# Fitting a nanobody to a HIT domain

How could one binder satisfy a site that was partly greasy and partly polar? That was the problem posed by a HIT domain-containing protein from the Patescibacteria group, where leucine, isoleucine and valine side chains lay beside histidines, an asparagine and exposed backbone. Covering hydrocarbon is generally favorable, whereas stripping water from polar groups has a price.

The target sequence: MDCLFCKIVNKEIPCHKVFEDDKVLAFLDIAPVNPGHVLVIPKNHYQNLEEIPEQELCSLIIIVKKIGKLIKENLGYEGYNVSENNDPVAGQVIPHIHFHIIPRKNGDGFELWKQGKYLPGEAEEVLKKINNMVL

The starting nanobody: QLQLVESGGGLVQPGGSLRLSCEASGFTSDFFITGWYRQAPGKQRELVAYIIKVDFTSYADSVKGRFTISRDNAKNTVYLQMNSLRPEDTAIYYCAKHRGYDALYGASYWGKGTPVTVSS

Predicted starting complex, target first:
């Protein structure tokens, strides 16, 4: 599949660049939640967290940390969300891994996920399934 | 009200052609991405093609060279021209519009789908 983010990395499609090094590109989201909403991507094409090699993932998250602090400070925000959506069901539209940095402040009008409850015994059942996994 | 209406699906023989239409109403200019998706019975919904601005289109490898996505802004319509159809292309085809690169806070809208059946 032709990848929009690969085209942006190769400068075939323009972006508002925030940061670039040998492995990482960061640029403004075209539909920001708040001004300064940034995407951080690897220059190499990986679809999601499951595909990206650990060394490149580490490079990505270090840049996310640095940019998040700078956006908060320089744009006068009170905090920020960092998120990464894996696969279309979780809201991924472009199949090239990207971390969101979403700057936030009190009264910005955005809500996070609706939370639920466990039924009696349900959390224990879930935990049993998790504890059977090998890391 | 935001609406996406797909049309143009149907029954076609292998090697045939169909043109799907996705007519949008009520959308503002900040919906940058329109995608065509398909879902065969028992399978996950998959991205077939998307268009961002007039200049950029992208296709799944399975349809590249056979399908063409295009836009008519005067009609608020995005098309999927499907040529050289194969039985594997049988699915319900959905149009979606996305505000940005992700569907954050549910900022994606989906049509009801149009069925495509490719069989002799």
């Amino acid at each position: 599949m032709d990848c929009l983010f690969c085209k942006i990395v190769n400068k075939e499609i323009p972006c508002h660049k925030v940061f670039e090094d040998d492995k990482v590109l960061a640029f403004l989201d075209i539909a920001p939640v708040n001004p300064g909403h940034v995407l951080v991507i690897p220059k190499n094409h990986y679809q999601n967290l499951e595909e990206i090699p650990e060394q490149e993932l580490c490079s990505l998250i270090i840049i996310v940390k640095k940019i998040g602090k700078l956006i908060k400070e320089n744009l006068g925000y009170e905090g920020y969300n960092v998120s990464e959506n894996n696969d279309p069901v979780a809201g991924q539209v472009i199949p090239h891994i990207h971390f969101h940095i979403i700057p936030r402040k009190n009264g910005d009008g955005f809500e996070l996920w609706k939370q639920g409850k466990y039924l009696p015994g349900e959390a224990e059942e879930v935990l049993k399934k998790i504890n059977n996994m090998v890391l | 009200q935001l609406q996406l209406v797909e049309s143009g699906g149907g029954l076609v023989q292998p090697g045939g052609s169909l043109r799907l239409s996705c007519e949008a109403s009520g959308f503002t200019s900040d919906f940058f991405i329109t995608g065509w998706y398909r879902q065969a019975p028992g399978k996950q919904r998959e991205l077939v093609a998307y268009i961002i601005k007039v200049d950029f289109t992208s296709y799944a490898d399975s349809v590249k060279g056979r399908f063409t996505i295009s836009r008519d802004n005067a009609k608020n319509t995005v098309y999927l021209q499907m040529n050289s159809l194969r039985p594997e292309d049988t699915a319900i085809y959905y149009c979606a519009k996305h505000r940005g690169y992700d569907a954050l806070y549910g900022a994606s809208y989906w049509g009801k789908g149009t069925p495509v059946t490719v069989s002799s």

Every structure and every effect on binding was predicted by computer, not measured. Residues were numbered sequentially along each chain, without an antibody scheme.

At the start, the binder's CDR2 lay against the target's N-terminal stretch, around L4. From CDR3, Y101 reached a hydrophobic patch, while D102 hydrogen-bonded to target N85, H98 and H100. Each variant was made from the best design so far.

## 1. D55→G and T57→A

With D55→G and T57→A in CDR2, the first variant was expected to be a stronger binder, and both swaps were kept. Neither position held a steady target contact before or after. Nearby, binder F56 gained target D2 and C3, while framework L47 moved from target M1 to P95. The smaller residues may have let the loop settle differently.

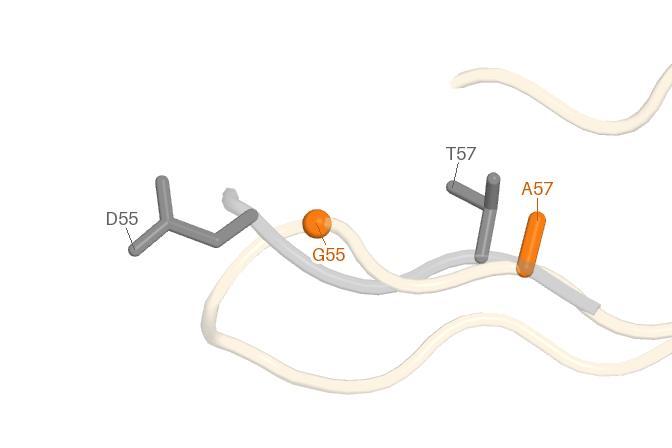
Binder swaps T57→A and D55→G, with old side chains gray and new ones orange; target residues, blue in close-ups, were too distant to draw. These views use one predicted model apiece and draw its polar contacts as dashes; the text goes by what most predictions agree on, which may be fewer bonds.

## 2. R99→F and G100→W

The CDR3 swaps R99→F and G100→W gave a much weaker predicted binder and were dropped. Both original residues had only grazed the target around I30 and A31, and the variant could not be placed reliably. Glycine permits tight spaces and unusual backbone angles, so tryptophan may have disrupted the loop, although either swap could have been responsible.

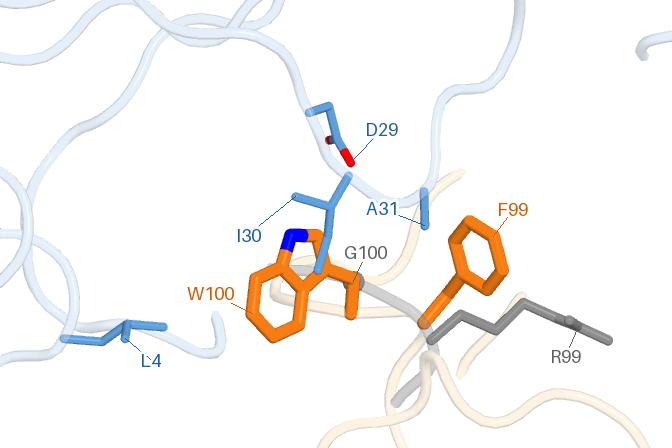
Binder swaps G100→W and R99→F beside target L4, D29, I30 and A31.

## 3. Y50→K, H98→I and D102→N

Combining Y50→K in CDR2 with H98→I and D102→N in CDR3 was expected to weaken binding greatly. Binder Y50 had covered target L4 and I94, binder H98 had rested on target V93, and D102 had engaged the polar cluster. No dependable complex emerged. Putting a charged lysine against hydrocarbon was one plausible cause.

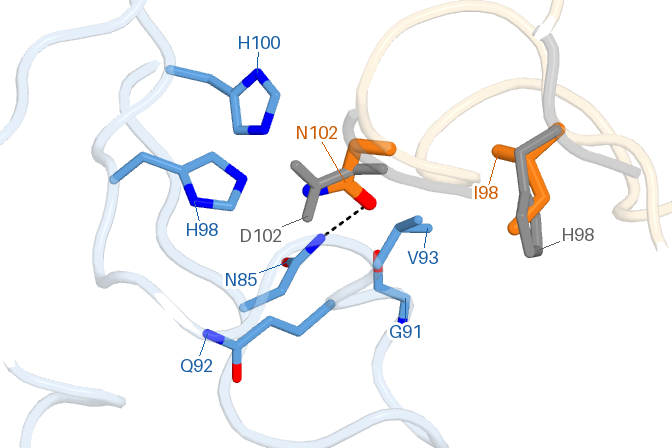
Binder swaps D102→N and H98→I with target N85, V93, H98 and H100.

## 4. I52→V, F56→Q and A103→T

A far weaker binder was predicted from I52→V and F56→Q in CDR2 plus A103→T in CDR3. Binder F56 had spread across target D2, C3, L4, K7 and I13, whereas glutamine reached only I13. V52 still met target L4, and T103 kept the backbone hydrogen bond to target G91 but lost the packing there. Losing the aromatic ring seemed the likeliest cost.

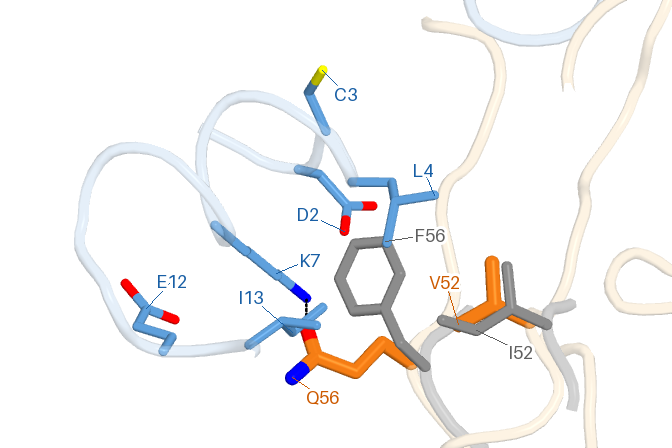
Binder swaps F56→Q and I52→V near target D2, C3, L4, K7 and I13.

## 5. F32→H, I52→T and V54→F

Next came F32→H in CDR1 with I52→T and V54→F in CDR2, a variant expected to bind more strongly. It became the best design so far. The more polar H32 and T52 preserved contact with target I30 and L4, respectively, while position 54 still had no steady partner. Binder I33 actually lost target I94, so the contacts did not explain the gain.

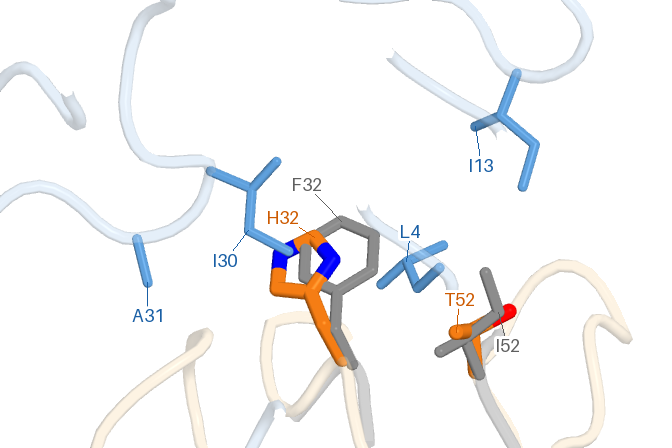
Binder swaps F32→H and I52→T with target L4, I13, I30 and A31.

## 6. Y105→F

On its own, Y105→F in CDR3 left predicted binding about the same. The tyrosine had lacked a consistent partner, and phenylalanine leaned against target W113. That new aromatic contact brought no evident benefit, so tyrosine stayed.

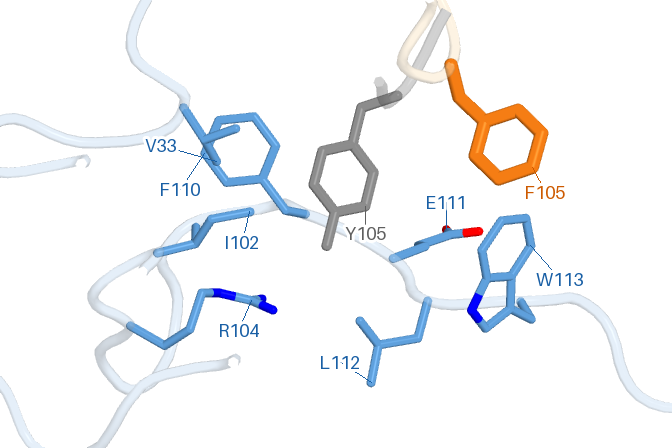
Binder swap Y105→F among target V33, I102, F110 and W113.

## 7. Y59→W

The variant carrying Y59→W in CDR2 was expected to be neither stronger nor weaker. Either ring merely brushed target D2, although binder I33 regained target I94. The larger side chain apparently found little more to cover, and it was not kept.

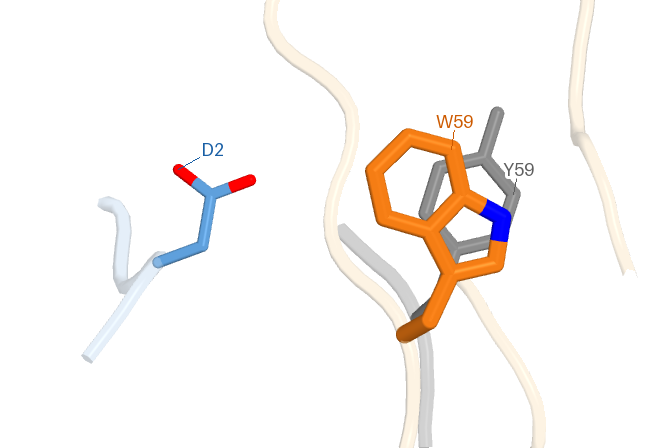
Binder swap Y59→W beside target D2.

## 8. Y105→D

Introducing a charge into CDR3 with Y105→D made little difference to expected binding. Neither tyrosine nor aspartate engaged the target steadily. Together with the phenylalanine variant, this suggested a permissive position in that design, and Y105 again remained.

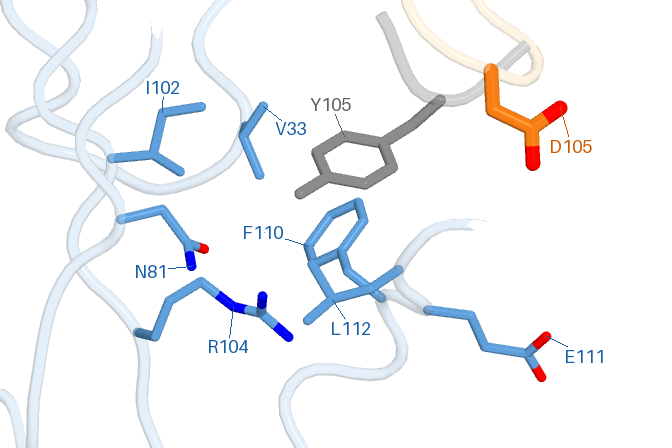
Binder swap Y105→D with target V33, N81, I102, R104 and F110.

## 9. S58→Y, G100→D and Y101→I

Swapping S58→Y in CDR2 alongside G100→D and Y101→I in CDR3 produced a much weaker predicted binder. S58 had hydrogen-bonded to the backbone of target D2. Binder Y101, next to the glycine, had nestled among target L4, F5, I30, L39 and I94, its backbone pairing with V93 and I94. With no trustworthy arrangement for the variant, the damage could not be traced to one swap.

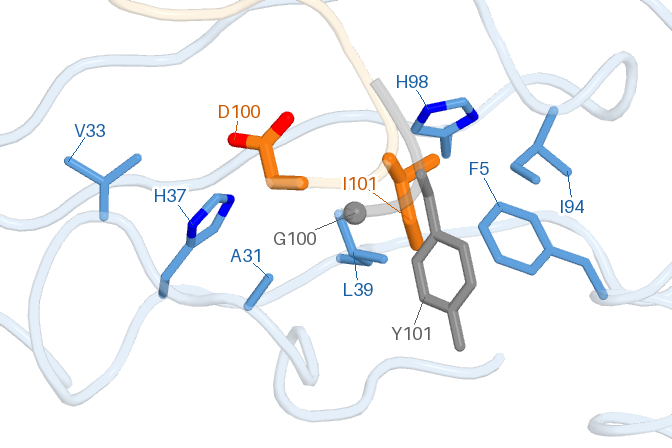
Binder swaps Y101→I and G100→D near target F5, A31, L39 and I94.

## 10. A57→T and Y101→F

Reverting A57→T in CDR2 while making Y101→F in CDR3 was expected to give a weaker binder. Position 57 only skimmed target D2 either way. F101 retained the tyrosine's hydrophobic neighbors but lost the backbone hydrogen bond with target I94. Removing the hydroxyl may have shifted the loop, or restoring threonine may have undone some of the earlier gain.

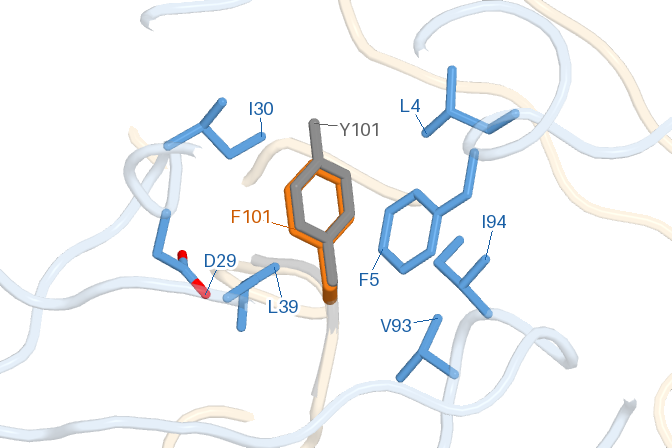
Binder swap Y101→F among target L4, F5, I30, L39 and I94.

## 11. F56→L and Y101→F

When F56→L in CDR2 accompanied Y101→F, predicted binding fell sharply. F101 again lacked the backbone bond to target I94, while L56 held target L4, K7 and I13 but released D2 and C3. The steeper drop than in the previous variant suggested that position 56 benefited from a broad ring, beyond simple hydrophobicity.

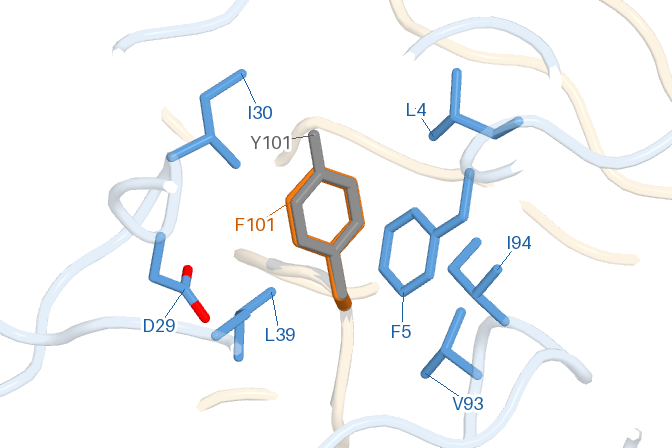
Binder swap Y101→F in this variant, with target F5, I30, V93 and I94.

## 12. I33→L, D102→L and A103→D

The variant with I33→L in CDR1 and D102→L and A103→D in CDR3 was expected to be a far weaker binder. Position 33 loosened its contact with target V93. L102 lay against target H100 but could not reproduce aspartate's hydrogen bonds, while D103 preserved alanine's interactions with target G91. Binder Y101 also lost its backbone pairing with target V93 and I94, leaving several possible causes.

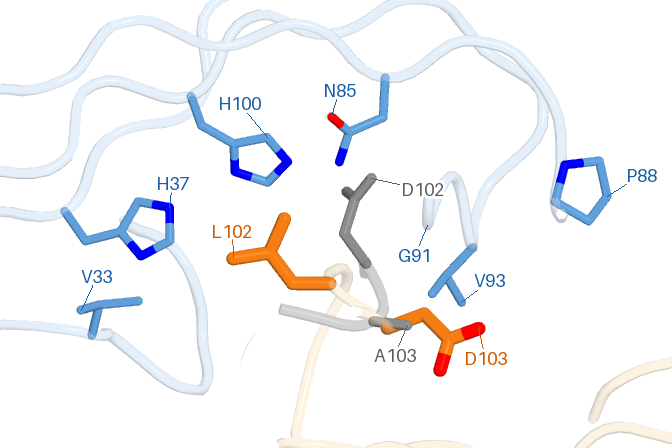
Binder swaps D102→L and A103→D near target N85, G91, V93 and H100.

## 13. T28→D and D102→L

Pairing T28→D in CDR1 with D102→L left expected binding essentially unchanged, and neither swap was adopted. Position 28 stayed off the interface. The same hydrogen bonds disappeared at binder positions 101 and 102, while framework Y37 gained target P88. Those bonds therefore appeared dispensable here, which pointed to I33→L, A103→D or the combination as the previous variant's problem.

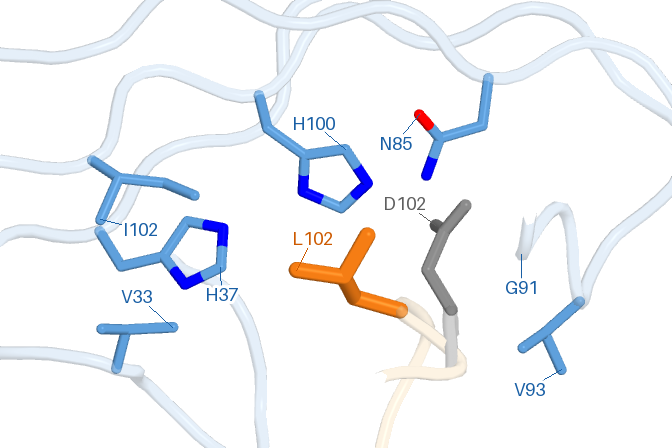
Binder swap D102→L with target V33, H37, N85 and H100.

## 14. S58→Y and G100→I

Much weaker binding was predicted for S58→Y in CDR2 with G100→I in CDR3. The serine had sat against target D2, and the glycine had lightly met target I30, A31 and V93. The variant found no convincing position on the target. Both swaps enlarged small residues, so crowding was a reasonable guess.

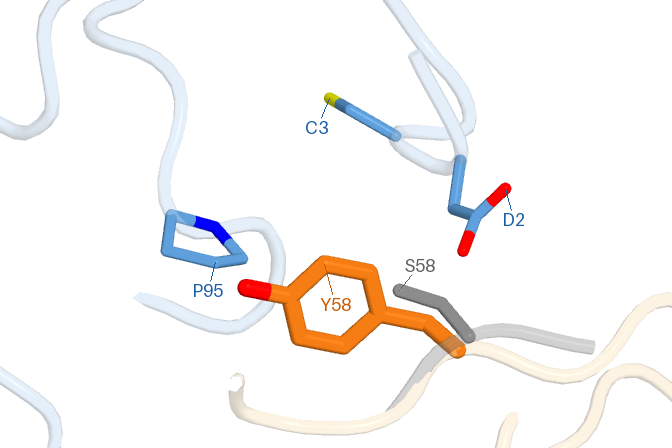
Binder swap S58→Y beside target D2, C3 and P95.

## 15. H32→F, Y101→W and A103→Y

Together, H32→F in CDR1 and Y101→W and A103→Y in CDR3 were expected to make a much weaker binder. The old residues had met target I30, the hydrophobic patch and G91, respectively; the new complex was too uncertain to interpret. Since phenylalanine had been accommodated at position 32 earlier, the added CDR3 bulk was the likelier difficulty.

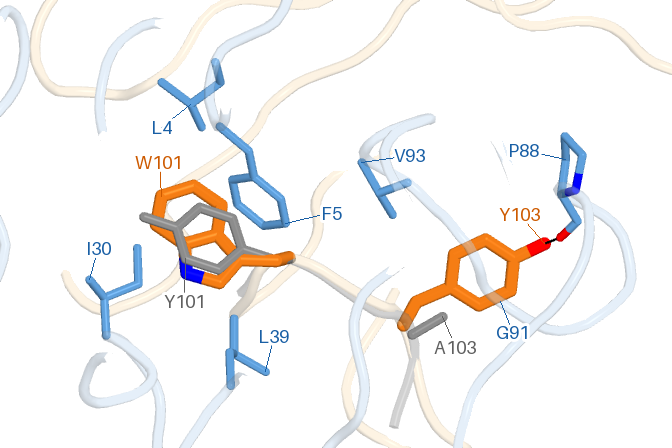
Binder swaps Y101→W and A103→Y with target F5, I30, L39, P88 and G91.

## 16. Y50→H

The single CDR2 swap Y50→H yielded a stronger predicted binder and was carried forward. Histidine gave up tyrosine's hydrogen bond to the backbone of target L4, kept the packing against L4 and I94, and added V93. Binder S58 gained target C3 and L4, F56 exchanged those partners for P14, and binder I33 eased away from V93. The smaller ring may have allowed CDR2 to seat more snugly.

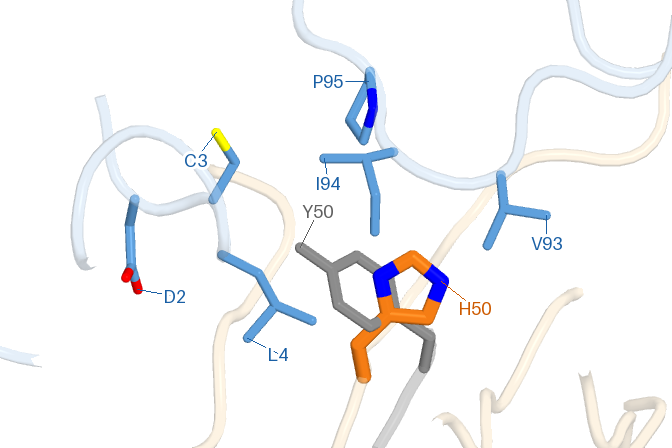
Binder swap Y50→H among target L4, V93, I94 and P95.

## 17. I33→R, Y59→F and G100→M

With I33→R, Y59→F and G100→M, one in each CDR, the nanobody was expected to bind far more weakly, and the swaps were discarded. Binder I33 and G100 had lain at the edge of hydrophobic surface around target V93, and the Y59 backbone had hydrogen-bonded to target D2. No reliable binding geometry remained. A charge near hydrocarbon or the loss of glycine could have accounted for that.

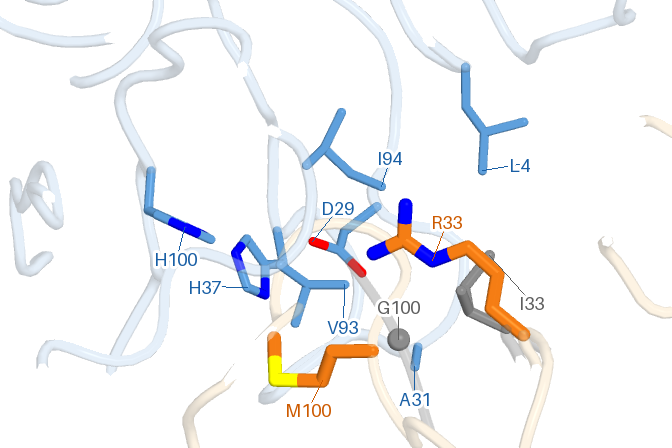
Binder swaps G100→M and I33→R, laid onto the earlier design's pose, with target L4, D29, A31, V93 and I94.

## The resulting design and its lessons

The best design overall was variant 16: QLQLVESGGGLVQPGGSLRLSCEASGFTSDFHITGWYRQAPGKQRELVAHITKFGFASYADSVKGRFTISRDNAKNTVYLQMNSLRPEDTAIYYCAKHRGYDALYGASYWGKGTPVTVSS

It carried F32→H, Y50→H, I52→T, V54→F, D55→G and T57→A, and was expected to be a much stronger binder than the starting nanobody. Its interface was modelled with moderate confidence.

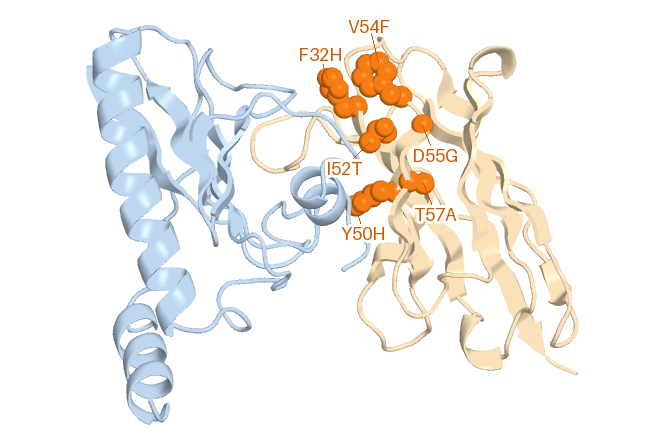
The final complex, with the target pale blue, the binder pale orange and side chains that differ from the start as orange spheres.

So what did this target want? In CDR2, the predictions favored histidine over tyrosine at position 50, against target L4, V93 and I94, the only gain traced to a single swap. They also favored an aromatic F56 by target I13 and P14 and a small S58 beside target D2, which formed a salt bridge with binder K64. Modestly polar H32 and T52 suited target I30 and L4. These latter preferences were inferred from combined swaps.

In CDR3, the predictions favored the original residues: glycine at 100, tyrosine at 101 against target F5, I30, L39 and I94, and a small alanine at 103, its backbone bonded to target G91. Binder D102 suited target N85 and H100, although leucine was tolerated in one setting. In the final model, binder L104 met target W113, and Y105 lay near target F110 and hydrogen-bonded to S83, though earlier swaps at 105 had mattered little.

The changes to avoid, on these predictions, were added bulk at binder positions 58, 100 and 103, replacement of the rings at 56 and 101, and positive charge at 33 or 50, with the caution that none was tried alone. The favored binder set rings against the target's hydrophobic patches and kept small residues beside them.